# Mutating a nanobody against a PaaI family thioesterase

Target, a PaaI family thioesterase from Kallipyga: MIKEENLRFRINHNNFGLHIGVECEEVGEGYAEASMKIGEDLTNPYRIAQGGSLVSLADATMALALVYLDEAVTTIDISYHFMDSIKEGGTAYCRAEVANEGKKIVTLKAEVSDGEKILGISTATYYRLGRPMLPEGWEEREK

Starting nanobody, numbered sequentially along the chain: QVQLQESGGGLVQPGGSLRLSCAASGTTVLIRKMGWYRQAPGKERELVASILASGKINYAESVEGRFTISRDNVKNTLYLQMNSLKPEDTAMYYCRDNRSGSWGQGTQVTVSS

Predicted complex (target, then binder):
């Protein structure tokens, strides 16, 4: 079950995701969708999305798919296969889902698209840290 | 299975206000991309307002500044506050859960002097 405060924590305190413009479209148990507009600051010298930005979208989306665990997790590895490009001004969409939920390790998969074609596919493993997602006092501050 | 039930429509004079509600079951409005749509007679159904899990909101240009979408997690309900209503806002209003593609039955809003 997804708790509102866990979702808010993952969305509002992922400073890097906020910085690059990751928007959480929706989540479910072992599932998430997010999007990211490809602004000038996310492009490579050829004015297409820098590859690392797409990997970052996939990583953020896969982490959102884990909110239902109510548990702190950390990335062990991420693999991303680039299949096509997206130009400045476009919007990248990512769909992520849990492929296998183990006691300590959760395996995820994700697909990144522009709404018409697949831009890449990704897999990742996350380690379950054995403690609640929310640290005590997490809501303490401005931002 | 997702069920959506709209309420709060009615007849109102120009300049008036109404608040629409969409009670949801089989889905959770807090975590889903949800929206309000409307359909006037002889026209296509159009987006009025949407809200993402992130809380980001999008409004149609024709209603921006007058309508406010919101949600209540405890009641699992989506709202549309409609102020400064115009005859052009007359339509059947529908709630939608994006992931399931489900629609409610609709609630009629009629703005007439």
């Amino acid at each position: 079950m997804i708790k509102e405060e866990n979702l808010r924590f993952r969305i509002n305190h992922n400073n890097f995701g906020l910085h690059i413009g990751v928007e959480c479209e929706e989540v479910g148990e072992g599932y998430a969708e997010a999007s990211m507009k490809i602004g000038e600051d996310l492009t490579n010298p050829y004015r297409i999305a820098q590859g690392g930005s797409l990997v970052s979208l996939a990583d953020a989306t896969m982490a959102l798919a884990l909110v239902y665990l109510d548990e702190a997790v950390t990335t062990i590895d991420i693999s991303y296969h680039f299949m096509d490009s997206i130009k400045e001004g476009g919007t990248a969409y990512c769909r992520a889902e849990v492929a296998n939920e183990g006691k300590k390790i959760v395996t995820l998969k994700a697909e990144v698209s522009d709404g018409e074609k697949i831009l890449g596919i990704s897999t990742a493993t996350y380690y379950r840290l054995g403690r609640p997602m929310l640290p005590e006092g997490w809501e303490e501050r401005e931002k | 299975q997702v069920q959506l039930q709209e309420s709060g429509g009615g007849l109102v004079q120009p300049g008036g206000s109404l608040r629409l509600s969409c009670a949801a079951s089989g889905t959770t409005v807090l975590i889903r991309k949800m929206g309000w749509y409307r359909q006037a007679p002889g026209k296509e159904r159009e987006l009025v307002a949407s809200i993402l899990a992130s809380g980001k909101i999008n409004y149609a240009e024709s209603v921006e500044g007058r309508f406010t979408i919101s949600r209540d997690n405890v009641k699992n309900t989506l709202y549309l506050q409609m102020n400064s209503l115009k005859p052009e806002d007359t339509a059947m209003y529908y709630c939608r859960d994006n992931r399931s593609g489900s629609w409610g039955q609709g609630t009629q809003v009629t703005v007439s002097s």

All structures and binding effects here are computed, not measured.

1. What happens to binding when the starting nanobody, our initial reference, takes R32N in CDR1 and R99F in CDR3? It is predicted to fall sharply, and no reliable pose emerges. In the reference, Arg32 hydrogen-bonds to the backbone of target Val27, while Arg99 lies against target Glu26 and Tyr31 and hydrogen-bonds to the latter. Removing two positive charges beside an acidic strand may be costly, but their effects cannot be separated.

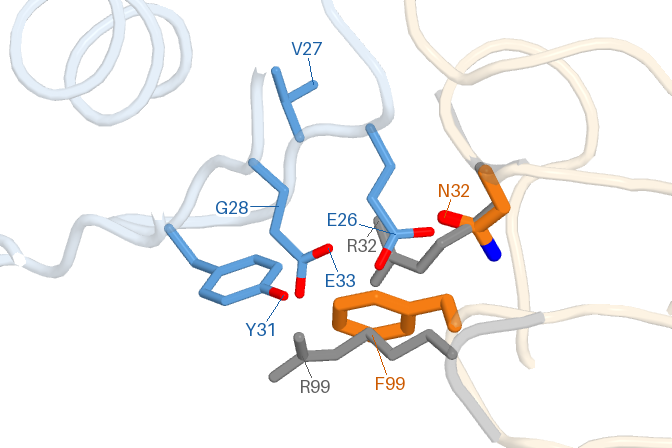
R32N and R99F overlaid on the reference pose near target Glu26, Val27 and Tyr31, with old side chains gray, new ones orange and target residues blue. Dashes in these pictures mark polar contacts in a single prediction; some don't hold up in repeat predictions, and the text doesn't count them.

2. Does K33Q, in CDR1, hurt or help? It is expected to hurt badly, leaving the binder's placement uncertain. Lys33 forms a salt bridge with target Glu25, and its backbone hydrogen-bonds to target Glu26. Glutamine is polar but neutral, so the missing charge is the likely cause.

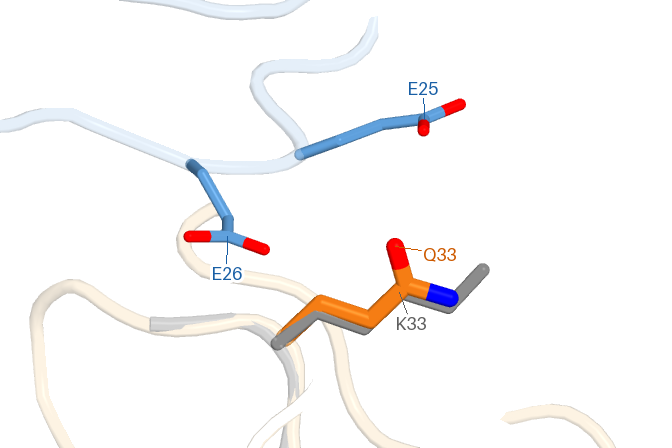
K33Q beside target Glu25 and Glu26.

3. Compared with the reference, does T28D in CDR1 improve binding? Yes, predicted binding improves, and this variant becomes the reference. Neither Thr28 nor Asp28 touches the target consistently, so any benefit seems indirect. Nearby, the Leu30 backbone gains a hydrogen bond to target Arg8, Ile31 reaches target Leu7, and Lys33 settles against target Glu26, perhaps because the loop sits differently.

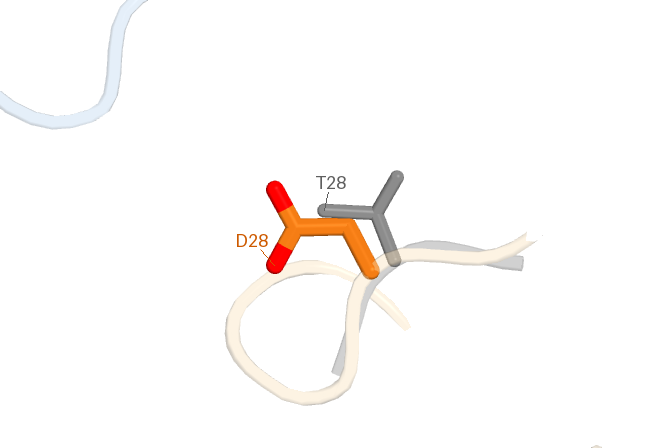
T28D, with no target residue close enough to be drawn.

4. Is K33T in CDR1, with R99K in CDR3, positive, negative or null for affinity? Strongly negative, the prediction says, with no dependable pose. Threonine cannot replace the salt bridge from Lys33 to target Glu25, which fits trial 2. Lysine keeps the charge of Arg99 but may not reproduce its hydrogen bond and packing with target Tyr31, so either mutation could contribute.

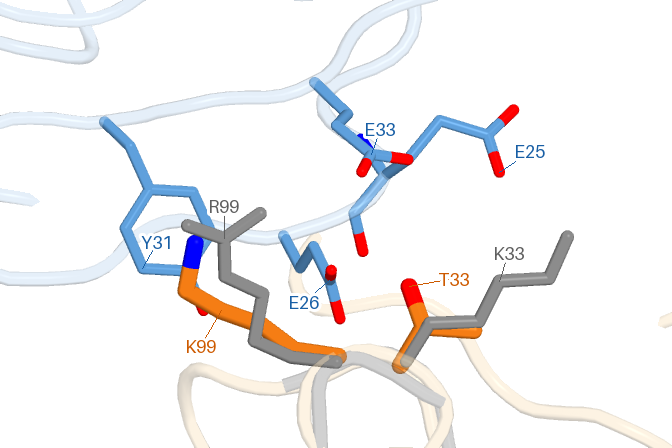
K33T and R99K overlaid on the reference pose near target Glu25, Glu26 and Tyr31.

5. True or false: L30Y, in CDR1, binds less tightly than the reference? False; it is predicted to bind more tightly and is carried forward. Leu30 rested on target Glu4, with a backbone hydrogen bond to target Arg8. Tyr30 lies against target Lys3 and Glu4 and hydrogen-bonds to the backbone of target Ile2 and Glu4. Framework Asn73 also packs against that glutamate. A ring tipped with a hydroxyl seems to suit the target's N-terminus, enough to offset contacts lost by binder Ile31, Arg32 and Ala53.

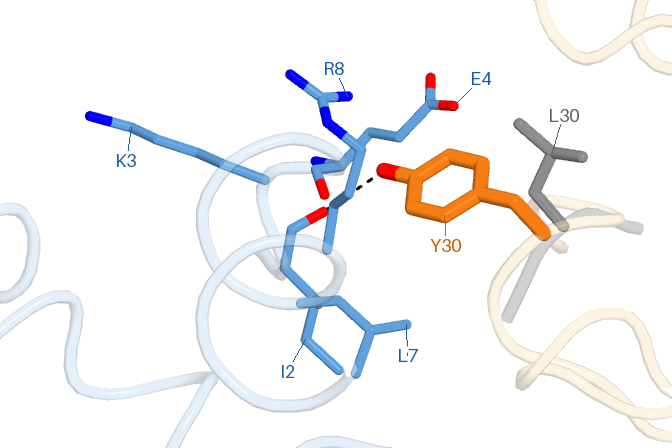
L30Y among target Ile2, Lys3, Glu4, Leu7 and Arg8.

6. Good or bad for binding: L52I, in CDR2? Neither, as modelled binding is about the same, and the reference stays. Both isomers rest against target Glu25, presumably offering similar nonpolar surface. A new hydrogen bond from binder Asn98 to target Glu26 brings no evident gain.

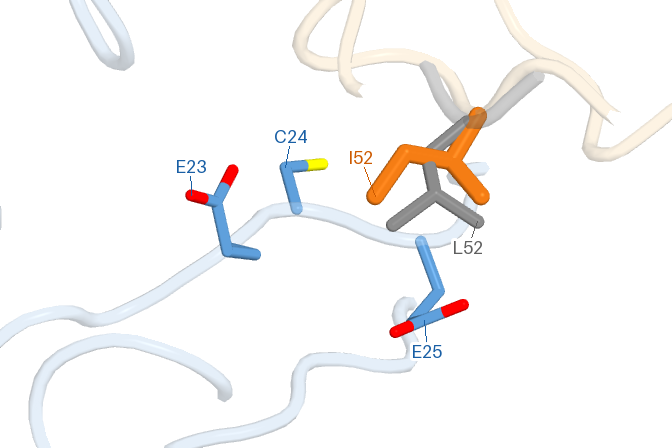
L52I beside target Glu23, Cys24 and Glu25.

7. What happens to binding with S54V, in CDR2? It is expected to drop steeply, and no convincing complex forms. Ser54 hydrogen-bonds to target Glu23 and sits against target Cys24, pairing with it backbone to backbone. Valine lacks the hydroxyl, and its branched side chain may crowd this close approach.

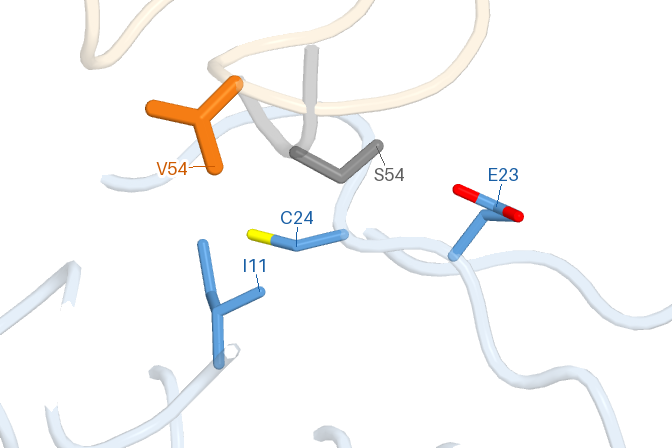
S54V overlaid on the reference pose near target Ile11, Glu23 and Cys24.

8. Does Y30W, in CDR1, hurt or help? It hurts predicted binding, so Tyr30 stays. Tryptophan packs against target Ile2, Glu4 and Leu7 but makes neither of tyrosine's hydrogen bonds to the target backbone. Binder Lys33 and Asn73 also lose packing, although Arg32 regains its bond to target Val27. Aromatic bulk apparently cannot substitute for a well-placed hydroxyl.

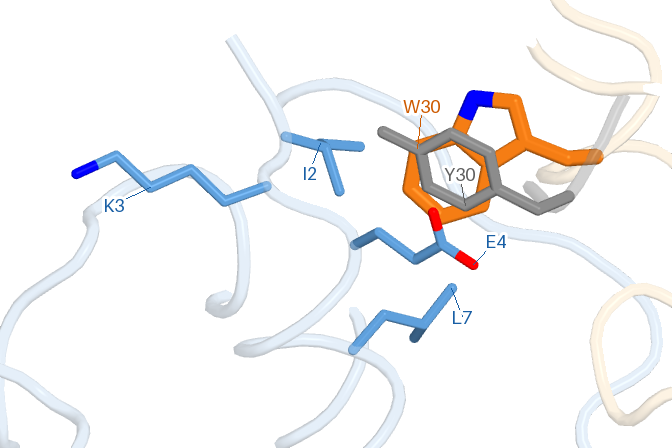
Y30W among target Ile2, Lys3, Glu4 and Leu7.

9. Do I31A in CDR1 and R99L in CDR3 improve on the reference? Yes, computed binding improves, and both are kept. Ala31 gives up isoleucine's packing on target Val27 but retains the backbone hydrogen bond to it and still touches target Ile2. Leu99 loses arginine's hydrogen bond to target Tyr31, yet packs against that ring and target Glu26, to which its backbone now bonds. Binder Arg32 and Asn98 gain hydrogen bonds to target Val27 and Glu26 respectively, while Tyr30 loses some contact. Smaller side chains may let both loops settle onto the strand, though neither mutation can be credited alone.

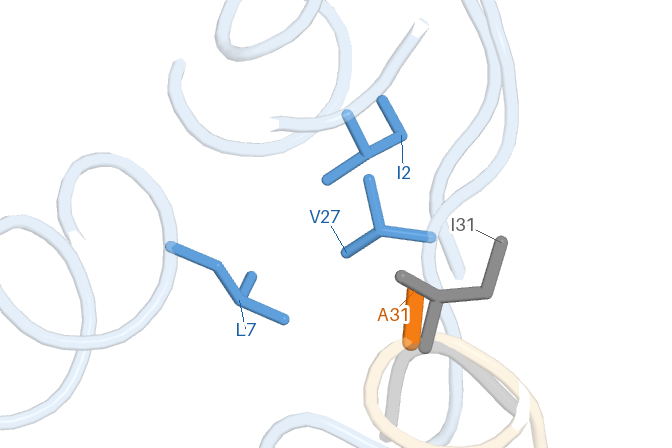
I31A near target Ile2, Leu7 and Val27.

10. How does L52P, in CDR2, rate for affinity? Negative, most likely, and it is dropped. Proline still touches target Glu25, but binder Ser54 loses its hydrogen bond to target Glu23 and its packing on target Cys24, and Lys56 also leaves Glu23. The rigid ring may reshape CDR2 at a cost that added contacts from binder Asp28 and Tyr30 do not repay.

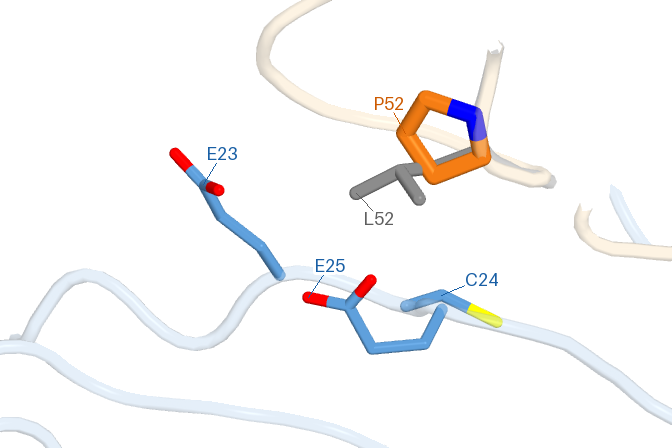
L52P beside target Glu23, Cys24 and Glu25.

11. True or false: L52G in CDR2, with N98Y in CDR3, weakens binding? True; it is predicted to be far weaker, with no settled pose. Glycine removes the side chain that covered target Glu25, and bulky tyrosine replaces an asparagine that hydrogen-bonded to target Glu26. Either could unsettle the binder's hold on these neighboring glutamates.

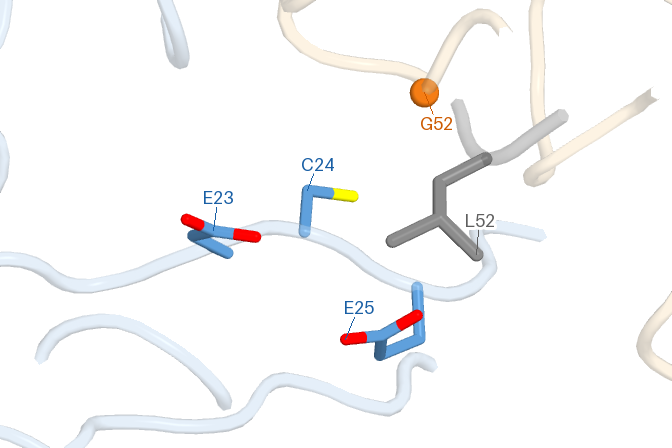
L52G beside target Glu23, Cys24 and Glu25.

12. Good or bad for binding: L52F with S54T, both in CDR2? Very bad, by prediction, and the pose becomes unreliable. Phenylalanine adds bulk where Leu52 met target Glu25. Threonine keeps the hydroxyl that Ser54 offered target Glu23 but branches like valine in trial 7. Crowding is plausible at either site.

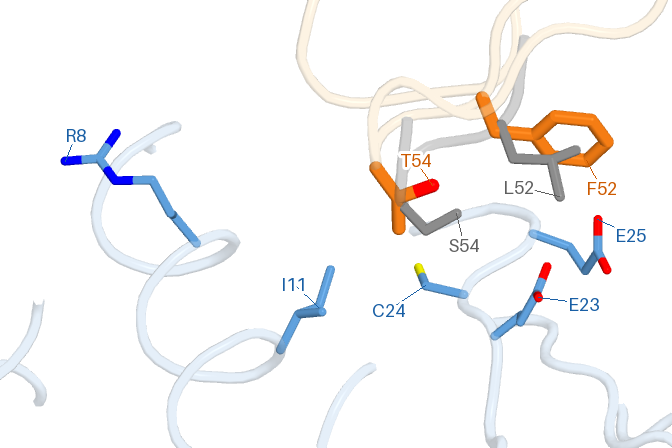
L52F and S54T near target Ile11, Glu23, Cys24 and Glu25.

13. What happens with K33M in CDR1 and S54P in CDR2? Modelled binding falls a long way, and the binder cannot be placed with confidence. Methionine is long like lysine but forms no salt bridge with target Glu25. Proline has neither a hydroxyl for target Glu23 nor a backbone NH, and could disturb the pairing with target Cys24. Each might be damaging by itself.

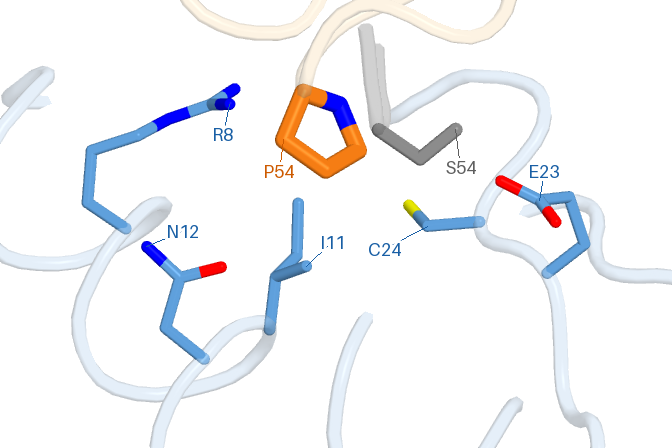
S54P overlaid on the reference pose near target Ile11, Glu23 and Cys24.

14. Does A53L, in CDR2, hurt or help? It is expected to hurt severely, yielding no trustworthy pose. Ala53 nestles against target Cys24 while its backbone hydrogen-bonds to target Arg8 and to the backbone of target Glu25. So close a fit probably leaves room for little more than a methyl group.

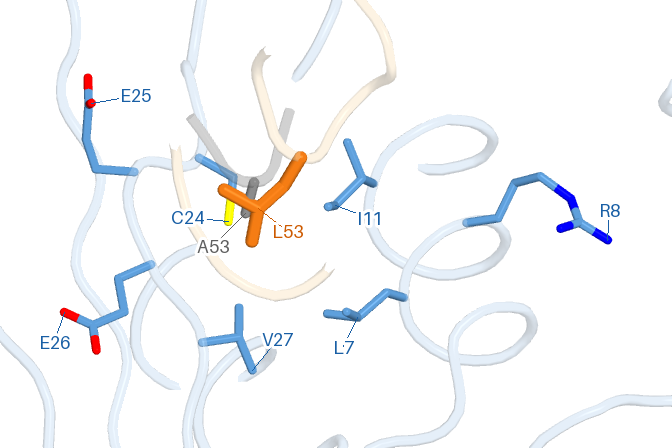
A53L among target Leu7, Arg8, Ile11, Cys24 and Glu25.

15. Do A31I in CDR1 and A53W in CDR2 bind better than the reference? No, predicted binding declines greatly, again without a credible pose. Both alanines held their backbones against the target strand, Ala31 at Val27 and Ala53 at Glu25. Earlier designs accommodated Ile31, whereas leucine was already poorly tolerated at 53, so tryptophan is the likelier cause.

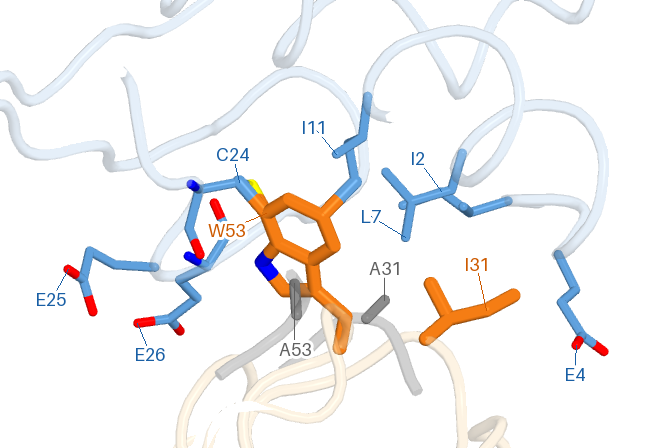
A31I and A53W near target Ile2, Leu7, Ile11, Cys24 and Glu25.

16. How does S54N, in CDR2, rate for affinity? The prediction is negative, so Ser54 remains. Asparagine preserves the packing and backbone pairing with target Cys24 and reaches target Ile11, but loses the hydrogen bond to target Glu23. Binder Lys56 gains a salt bridge to that glutamate and Asp28 contacts the target's N-terminus, while Lys33 loses its bridge to target Glu25. Given trial 2, that loss may explain the decline.

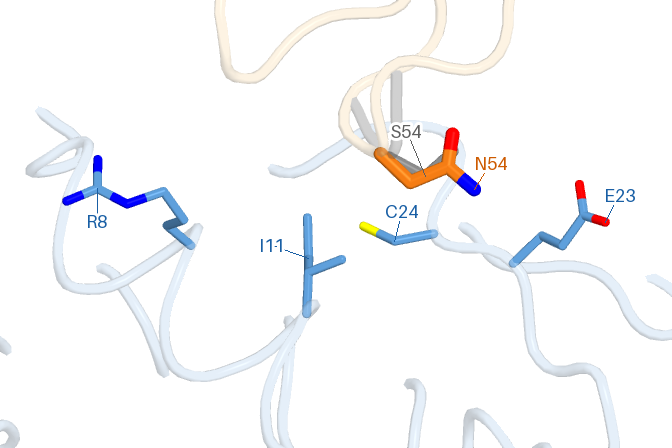
S54N near target Arg8, Ile11, Glu23 and Cys24.

17. True or false: L52I with K56T, both in CDR2, binds less tightly than the reference? False; it is predicted to bind more tightly and becomes the reference. Ile52 packs on target Glu25 as leucine did. Lys56 merely rested against target Glu23, whereas Thr56 hydrogen-bonds to it. Ser54 trades its bond to that glutamate for another to the backbone of target Cys24, and Asp28 bonds to the backbone of target Ile2. L52I was neutral in an earlier background, which points toward Thr56 without proving it.

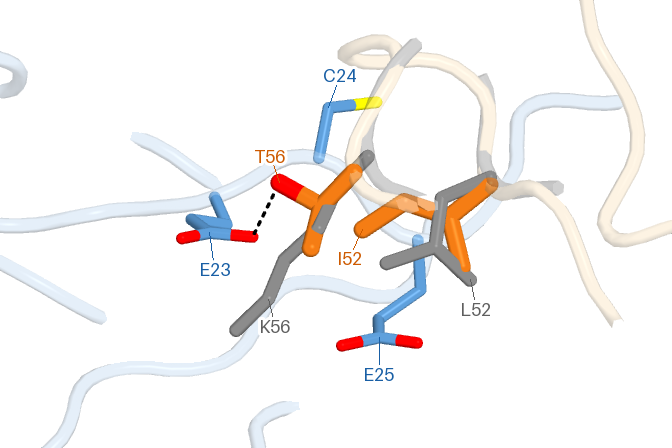
L52I and K56T beside target Glu23, Cys24 and Glu25.

The best design carries T28D, L30Y, I31A, L52I, K56T and R99L. It is predicted to bind far better than the starting nanobody, and its interface is modelled with confidence.

Its sequence: QVQLQESGGGLVQPGGSLRLSCAASGTDVYARKMGWYRQAPGKERELVASIIASGTINYAESVEGRFTISRDNVKNTLYLQMNSLKPEDTAMYYCRDNLSGSWGQGTQVTVSS

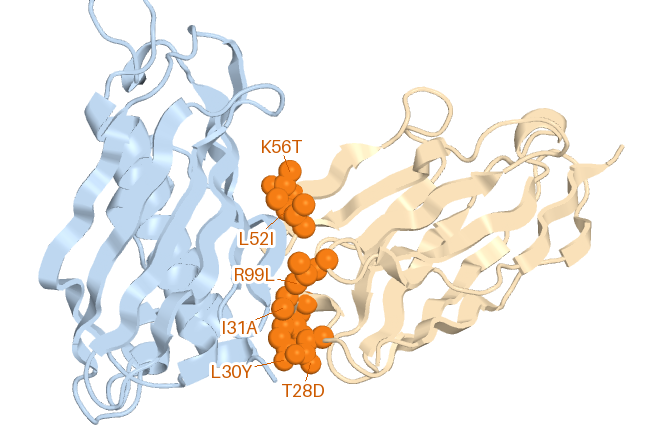
The whole final complex, with the target pale blue, the binder pale orange and side chains that differ from the start as orange spheres.

The predictions favor a binder that lies close along the target's acidic strand, from Glu23 to Val27, pairing with its backbone through binder positions 31, 53 and 54. Small residues suit these sites: alanine at 53, serine at 54 and, with less certainty, alanine at 31. Target Glu25 calls for a positive partner, binder Lys33, alongside leucine or isoleucine at 52. Binder Thr56 and Asn98 offer hydrogen bonds to target Glu23 and Glu26, Arg32 bonds to the backbone of target Val27, and Leu99 supplies packing against target Tyr31. At the target's N-terminus, the favored binder residues are tyrosine at 30 and aspartate at 28, both bonding to the backbone of target Ile2.

The predictions argue against a neutral residue at binder position 33, bulk at 53, branched or larger side chains at 54, proline at 52 and tryptophan at 30. Binder Asp97 remains close to the like charge of target Glu26, a possible repulsion that no trial tests.